Q: The target is a core-binding (CB) domain-containing protein from Bacillota, with the sequence: MLNYDKDIEMYFELKGSPASSKESYVRRMKAFVHFMETHQKDVENVSFSDIQQYILYLKNERKISAGTINNYISAIKFFYTYVLATHKGTVVL

The starting nanobody, numbered sequentially along its chain, is: EVQLVESGGGLVQAGESLRLSCAASGSLGSNANVGWYRQPPGKQREGVAAIFAGGAIVYAESVKGRFAISKANAKNTVYLQMNSLRPEDTAVYYCKVVINGREYWGQGTQVTVSS

Predicted starting complex, target first:
Amino acid sequence: MLNYDKDIEMYFELKGSPASSKESYVRRMKAFVHFMETHQKDVENVSFSDIQQYILYLKNERKISAGTINNYISAIKFFYTYVLATHKGTVVL
Amino acid sequence: EVQLVESGGGLVQAGESLRLSCAASGSLGSNANVGWYRQPPGKQREGVAAIFAGGAIVYAESVKGRFAISKANAKNTVYLQMNSLRPEDTAVYYCKVVINGREYWGQGTQVTVSS
Repeated sequence: MLNYDKDIEMYFELKGSPASSKESYVRRMKAFVHFMETHQKDVENVSFSDIQQYILYLKNERKISAGTINNYISAIKFFYTYVLATHKGTVVL
Repeated sequence: EVQLVESGGGLVQAGESLRLSCAASGSLGSNANVGWYRQPPGKQREGVAAIFAGGAIVYAESVKGRFAISKANAKNTVYLQMNSLRPEDTAVYYCKVVINGREYWGQGTQVTVSS
């Protein structure tokens, strides 16, 4: 379980968004973090190559459609915008 | 362990400005999300503004364009500049910090805006 729940709550408290939107972002963020951990990659020091490998994993091994992959990419952008600081700032995809 | 102390609240007339400060007892670090909340009389506490660890700033719609959040990392202090105050901005204002999945709250400072 990700230890980022309080950071995510802070964003949704400001926006007033429904809890179902929060749950979707959390689920997809957990999938990304799990992939990084199992492939010995550092979420705090993410590279463009890491994100490309994740997208290929989603497409080829998880068989996720291109439209749904966009939702996973949005969760990655959310994670690096509101949850985890990086020295690179906001991740551009 | 982080302790937060708010200051700068008071009684002002509509249209005036106030600046709130939130001093932290220790280093907030690069991973801290910091923000301001308020509880109007008889209502639930609501979010006002936040600076997220990556630098993104989010405002509640009701304060956009009137309030500005900032931080001074060297002073471990978060600020809320409140301009063009309205009676509906009357509330107890709280500072909140989230660090490493743990949340910390200040004691609150009263802001009262008279017409």

A: Every structure and outcome here is a computed prediction, not a laboratory measurement.

Q: Judge the A50G mutant: does predicted binding drop?

A: No, it holds steady, and the starting design remains the incumbent. Binder A50, in CDR2, only grazes target M10 and L14, and glycine still grazes L14. The lost methyl group seems to contribute little.

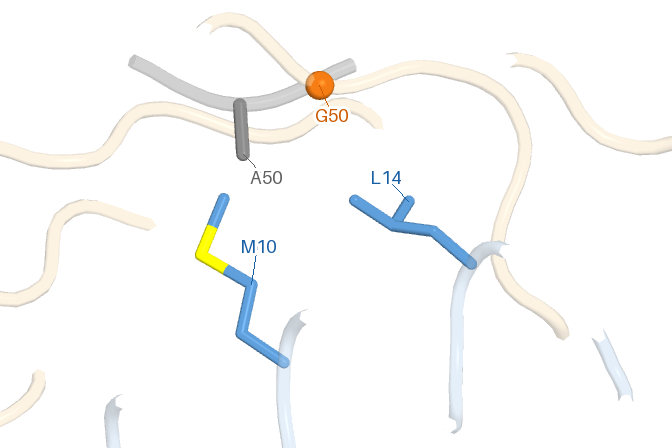
A50G beside target M10 and L14, with the old side chain in gray, the new one in orange and target residues in blue. In every panel, a dashed line is a polar contact in that particular model; the text counts only contacts that most of the models share.

Q: Is binding impaired by A53L/V58W?

A: Yes, it is predicted to be impaired. In CDR2, A53 brushes target A85, while V58 nestles against target Y11, L14, K15 and Y82. The mutant cannot be placed on the target with confidence, so its contacts are unknown. Added bulk may be the trouble, at either position.

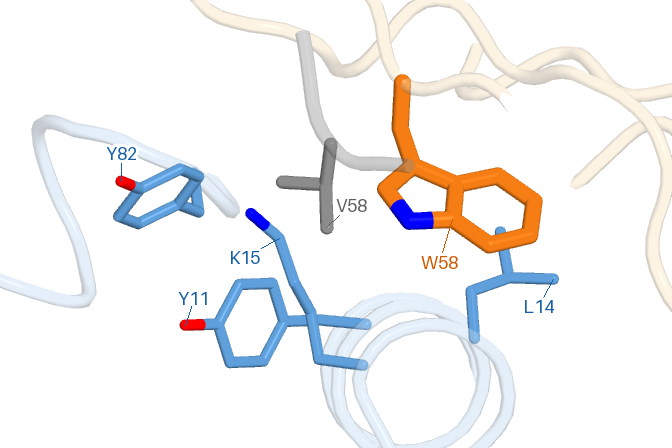
V58W with target Y11, L14, K15 and Y82.

Q: Is V34I a gain or a loss for binding?

A: Seemingly neither; the prediction is a wash. This CDR1 position hardly reaches target M10 with either residue. Binder K96 picks up contact with M10, but the incumbent stays.

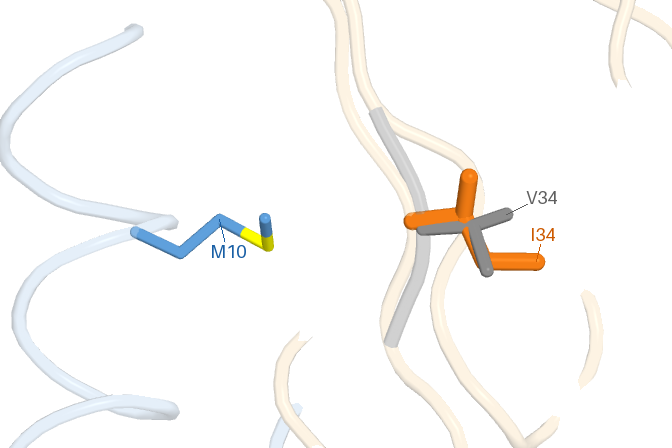
V34I near target M10.

Q: Categorise V58I/N100R: affinity-enhancing, affinity-reducing or affinity-neutral.

A: Strongly affinity-enhancing in the prediction, and it becomes the incumbent. I58 keeps valine's partners, target Y11, L14, K15 and Y82, and its extra carbon may fill that largely hydrophobic patch better. In CDR3, N100 has no lasting contact, whereas the long, positive R100 lies against target Y4 and forms a salt bridge with target E44. In CDR1, N31 and N33 gain hydrogen bonds to the backbone of target A85 and V83, respectively. Since the substitutions arrive together, neither can take sole credit.

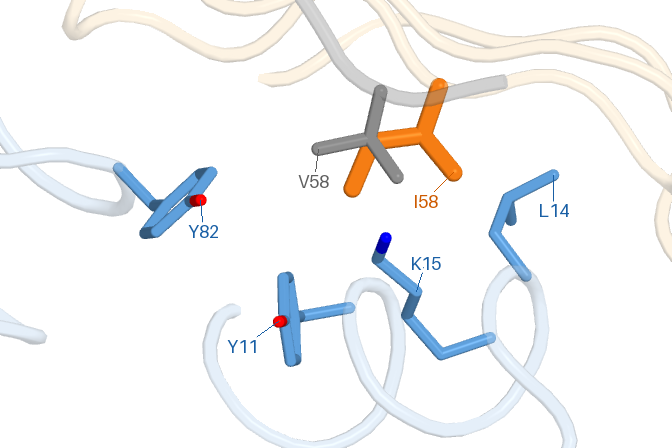
V58I with target Y11, L14, K15 and Y82.

Q: Judge V34I on this incumbent: does binding drop?

A: No, modelled binding holds steady. Isoleucine again only skims target M10, while binder V98 loses its contact there. The substitution is not kept.

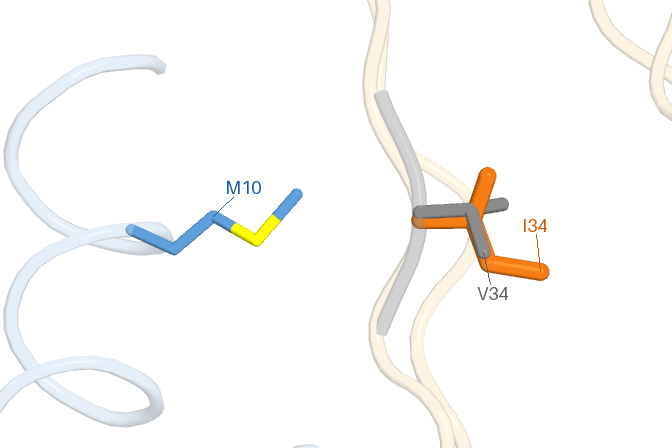
V34I beside target M10.

Q: Is binding impaired by V34I/R102S?

A: No, it is predicted to be preserved, and the incumbent stands. Position 34 stays marginal, and CDR3 position 102 has no stable target contact as arginine or serine. Binder N31 gains a hydrogen bond to target E44, with no evident benefit.

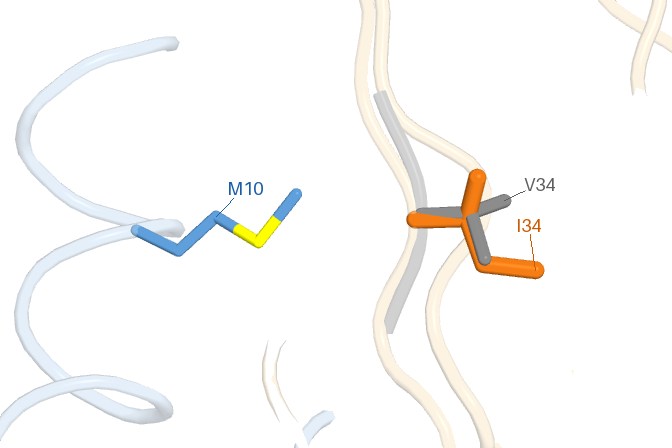
V34I, from the double mutant, near target M10.

Q: Is G54T/I99L a gain or a loss?

A: A predicted loss. In CDR2, G54 makes a backbone-to-backbone hydrogen bond with target Y82. Threonine instead bonds to the backbone of target T81 and rests against T81 and A85. In CDR3, I99 grazes target D7, and leucine loses that touch. Binder N33 and A53 also lose their bonds to the backbone of target V83 and Y82. This pair alone cannot show which substitution is costly.

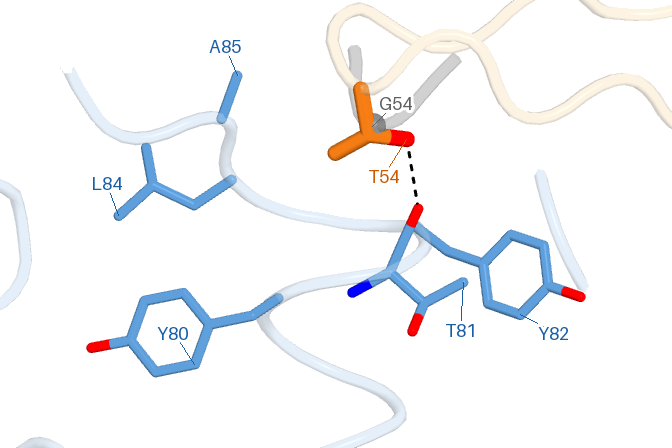
G54T with target T81, Y82 and A85.

Q: Categorise N31R/F52Y by its effect on affinity.

A: Strongly affinity-reducing, as modelled. Binder N31 sits against target L84 and hydrogen-bonds to the backbone of A85; arginine trades both for a salt bridge with target E44. In CDR2, F52 lies against target M10, Y11 and Y82. Tyrosine keeps these and adds bonds to the backbone of target D7 and Y11, but binder A53 and G54 lose their backbone bonds to Y82. The new polar contacts apparently do not make up for the lost ones.

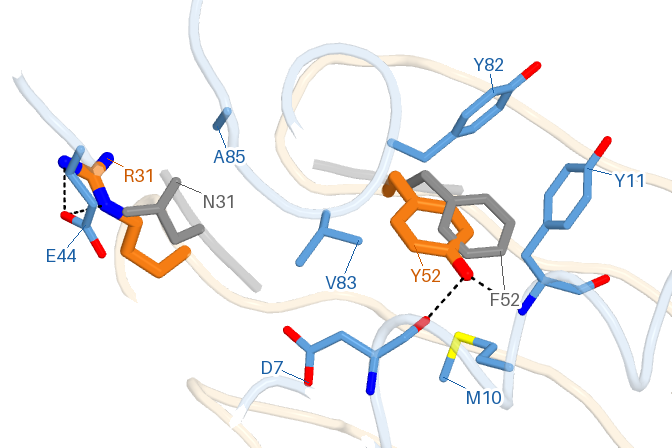
N31R/F52Y with target D7, M10, Y11, E44, Y82 and A85.

Q: Judge A32L: does binding drop?

A: Yes, predicted binding drops. Neither residue at this CDR1 position holds a contact with the target. Binder R100 fits less closely against target E44, but the contacts offer no clear explanation.

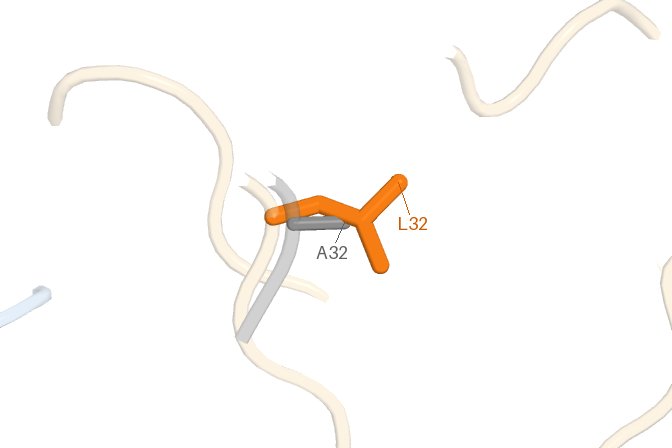
A32L, with no target residue close enough to be drawn.

Q: Is binding impaired by N31K?

A: Yes, severely, in the prediction. Lysine gives up asparagine's contact with target L84 and its bond to the A85 backbone, and merely brushes target A85 and T86. Binder N33 and A53 lose their bonds to the target backbone too. This single substitution suggests that the short amide helps seat the surrounding loops in a way a long, charged chain cannot.

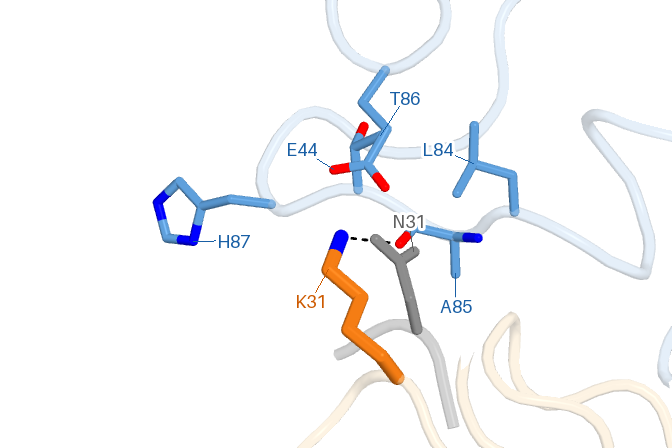
N31K with target L84, A85 and T86.

Q: Is F52Y/G54T a gain or a loss?

A: A large predicted loss. Y52 stays against target M10 and Y82, but now meets Y11 through a hydrogen bond to its backbone. T54 again exchanges glycine's bond to target Y82 for contacts with T81 and A85, and binder A53 lets go of target Y82 and L84. Both tyrosine mutants fare very poorly, hinting that a hydroxyl is unwelcome in this hydrophobic site, though neither isolates it.

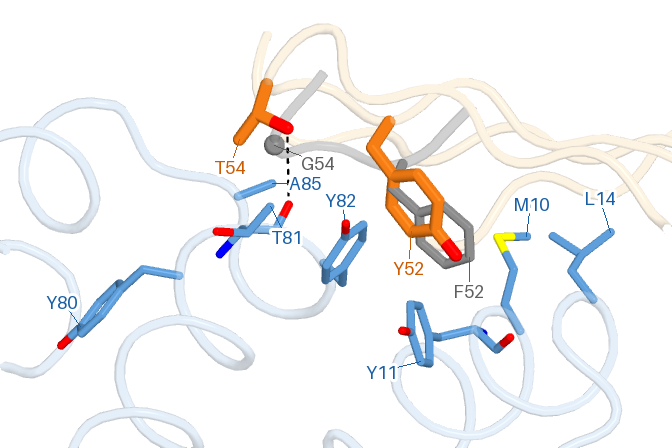
F52Y/G54T with target M10, Y11, T81, Y82 and A85.

Q: Categorise G29L/I58V.

A: Predicted to be strongly affinity-reducing. CDR1 position 29 makes no steady contact before or after. V58 keeps target Y11, L14 and K15 but loses Y82. The whole binder shifts, with N31 leaving target L84 and A85, and N33 losing its hydrogen bond to target D7. The smaller residue at 58, a loss of glycine's flexibility at 29, or both could be responsible.

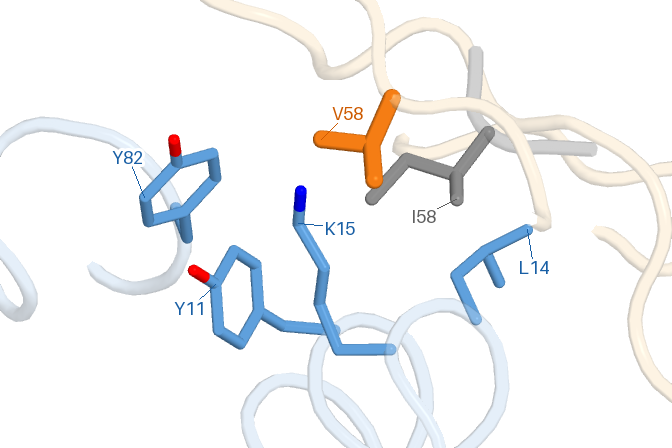
I58V with target Y11, L14, K15 and Y82.

Q: Judge G101T: does binding drop?

A: Yes, computed binding drops steeply. In CDR3, G101 uses its backbone to hydrogen-bond with target D7 and the backbone of target N3. Threonine loses those bonds and simply leans on N3, while binder N31 and N33 lose their hold on the target backbone. Glycine probably permits a close approach or a turn that a branched side chain hinders.

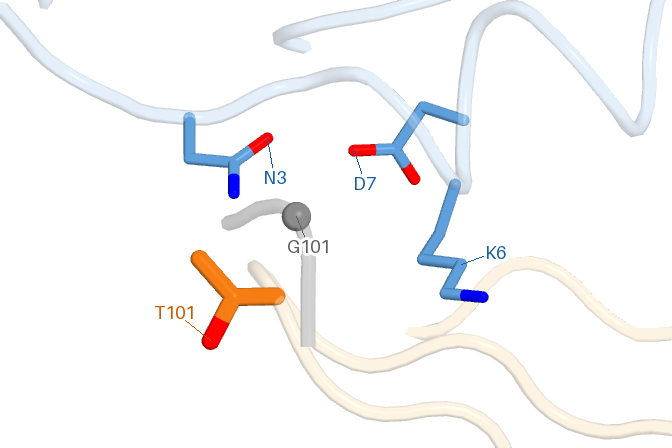
G101T with target N3, K6 and D7.

Q: Is binding impaired by G54T alone?

A: Not at all; it is predicted to be enhanced, and this mutant becomes the incumbent. Where glycine offers just its backbone bond to target Y82, threonine hydrogen-bonds to the backbone of both T81 and Y82 and fits against T81, Y82 and A85. Its hydroxyl and methyl seem well matched to exposed backbone beside nonpolar surface, even though binder A53 loses its contacts with Y82 and L84. The earlier losses with G54T therefore point to I99L and F52Y, at least in combination with it.

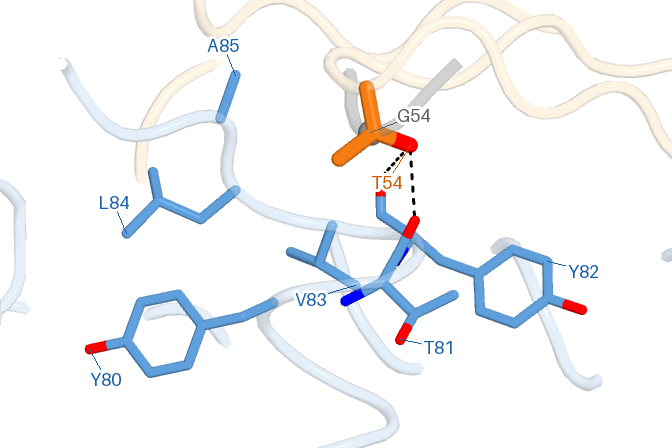
G54T with target T81, Y82, L84 and A85.

Q: Is T54D/I58L a gain or a loss?

A: A large loss, by prediction. D54 retains contact with target T81 but none of threonine's hydrogen bonds, plausibly because a carboxylate cannot donate to backbone carbonyls. L58, branched differently from isoleucine, keeps target Y11, L14 and K15 but misses Y82. Both positions thus release Y82, and their shares of the loss cannot be separated.

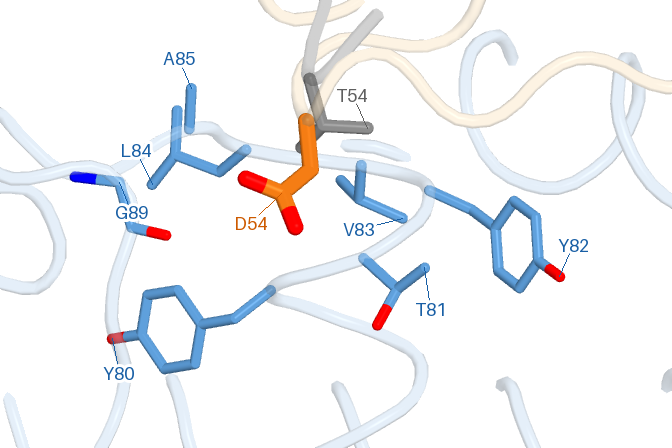
T54D with target T81, Y82 and A85.

Q: Categorise N31L/Y59I.

A: Affinity-reducing in the model. Leucine is near asparagine in size but lacks its amide, and L31 only grazes target A85, without the hydrogen bond or the L84 contact. In CDR2, Y59 brushes target L14, and isoleucine makes no lasting contact. Binder T54 also loses target Y82. This fits a need for asparagine at 31, though Y59I may contribute.

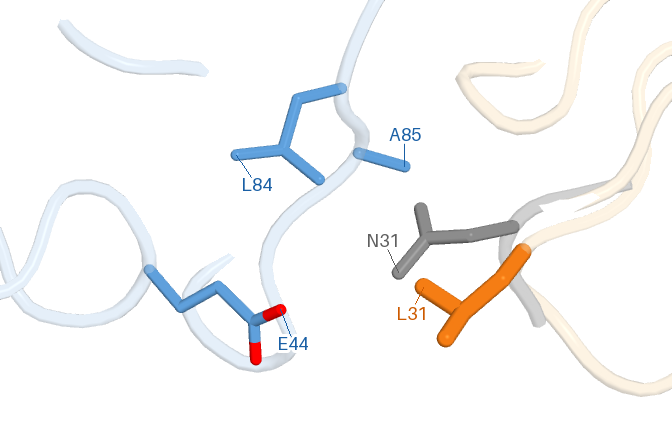
N31L with target E44, L84 and A85.

Q: Judge V34I with T54 in place: does binding drop?

A: No, it is expected to hold steady. Position 34 remains at the fringe of target M10. Binder T54 adds a backbone-to-backbone bond with target Y82, but the incumbent is unchanged.

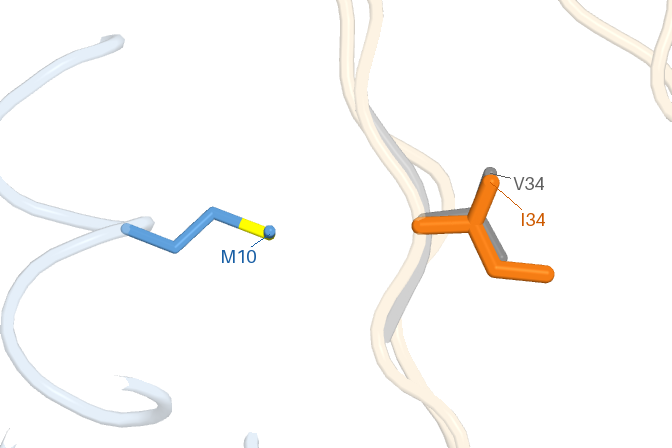
V34I next to target M10.

Q: Is binding impaired by V34I/R102S on this incumbent?

A: Yes, here it is predicted to be impaired, although the same pair is neutral on the previous incumbent. Position 34 still skims target M10 and position 102 has no steady partner, so the contacts do not explain the difference.

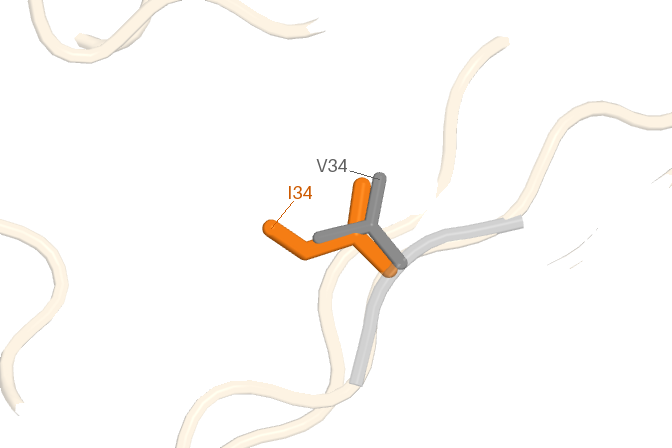
V34I, from the double mutant, with no target residue close enough to be drawn.

Q: Is F52L/R100K a gain or a loss?

A: A large predicted loss. L52 keeps target Y11 and Y82 but loses M10. K100 preserves arginine's salt bridge with target E44 and the bond from its own backbone to target D7. Nearby, binder A50, T54 and I58 lose contact with target M10, A85 and Y82, respectively. That suggests CDR2 loosens without the aromatic ring, though a cost from lysine cannot be excluded.

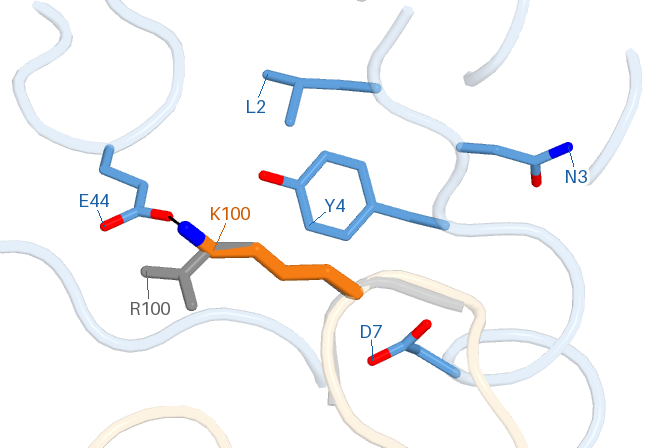
R100K with target Y4, D7 and E44.

Q: Which design is best overall?

A: The incumbent carrying G54T/V58I/N100R, which is predicted to bind far better than the start and has a confidently modelled interface. Its sequence is: EVQLVESGGGLVQAGESLRLSCAASGSLGSNANVGWYRQPPGKQREGVAAIFATGAIIYAESVKGRFAISKANAKNTVYLQMNSLRPEDTAVYYCKVVIRGREYWGQGTQVTVSS

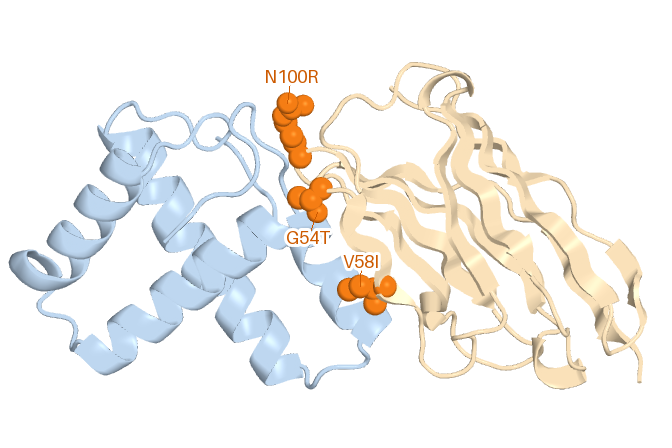
The final complex, with the target in pale blue, the binder in pale orange and side chains that differ from the start as orange spheres.

Q: What does this target want from a binder?

A: The predictions favor hydrophobic side chains over the helical patch of target M10, Y11, L14 and Y82, with phenylalanine at binder 52 and isoleucine at 58. Along target residues 81 to 85 they favor small, neutral hydrogen bonders that reach the backbone: N31, N33 and T54. In CDR3 they favor glycine at 101, close to target N3 and D7, and a long positive residue at 100 facing target E44. Binder K96 and framework Y37 engage target E13, and V98 lies against target K6, D7 and M10, though these positions and N33 are never varied.

The predictions argue against lysine at 31, threonine at 101 and leucine at 32. With less certainty, since the substitutions come in pairs, they also disfavor arginine or leucine at 31, tyrosine or leucine at 52, aspartate at 54, leucine at 99, and tryptophan or leucine at 58. Small changes at the marginal positions 34 and 50 bring no predicted gain.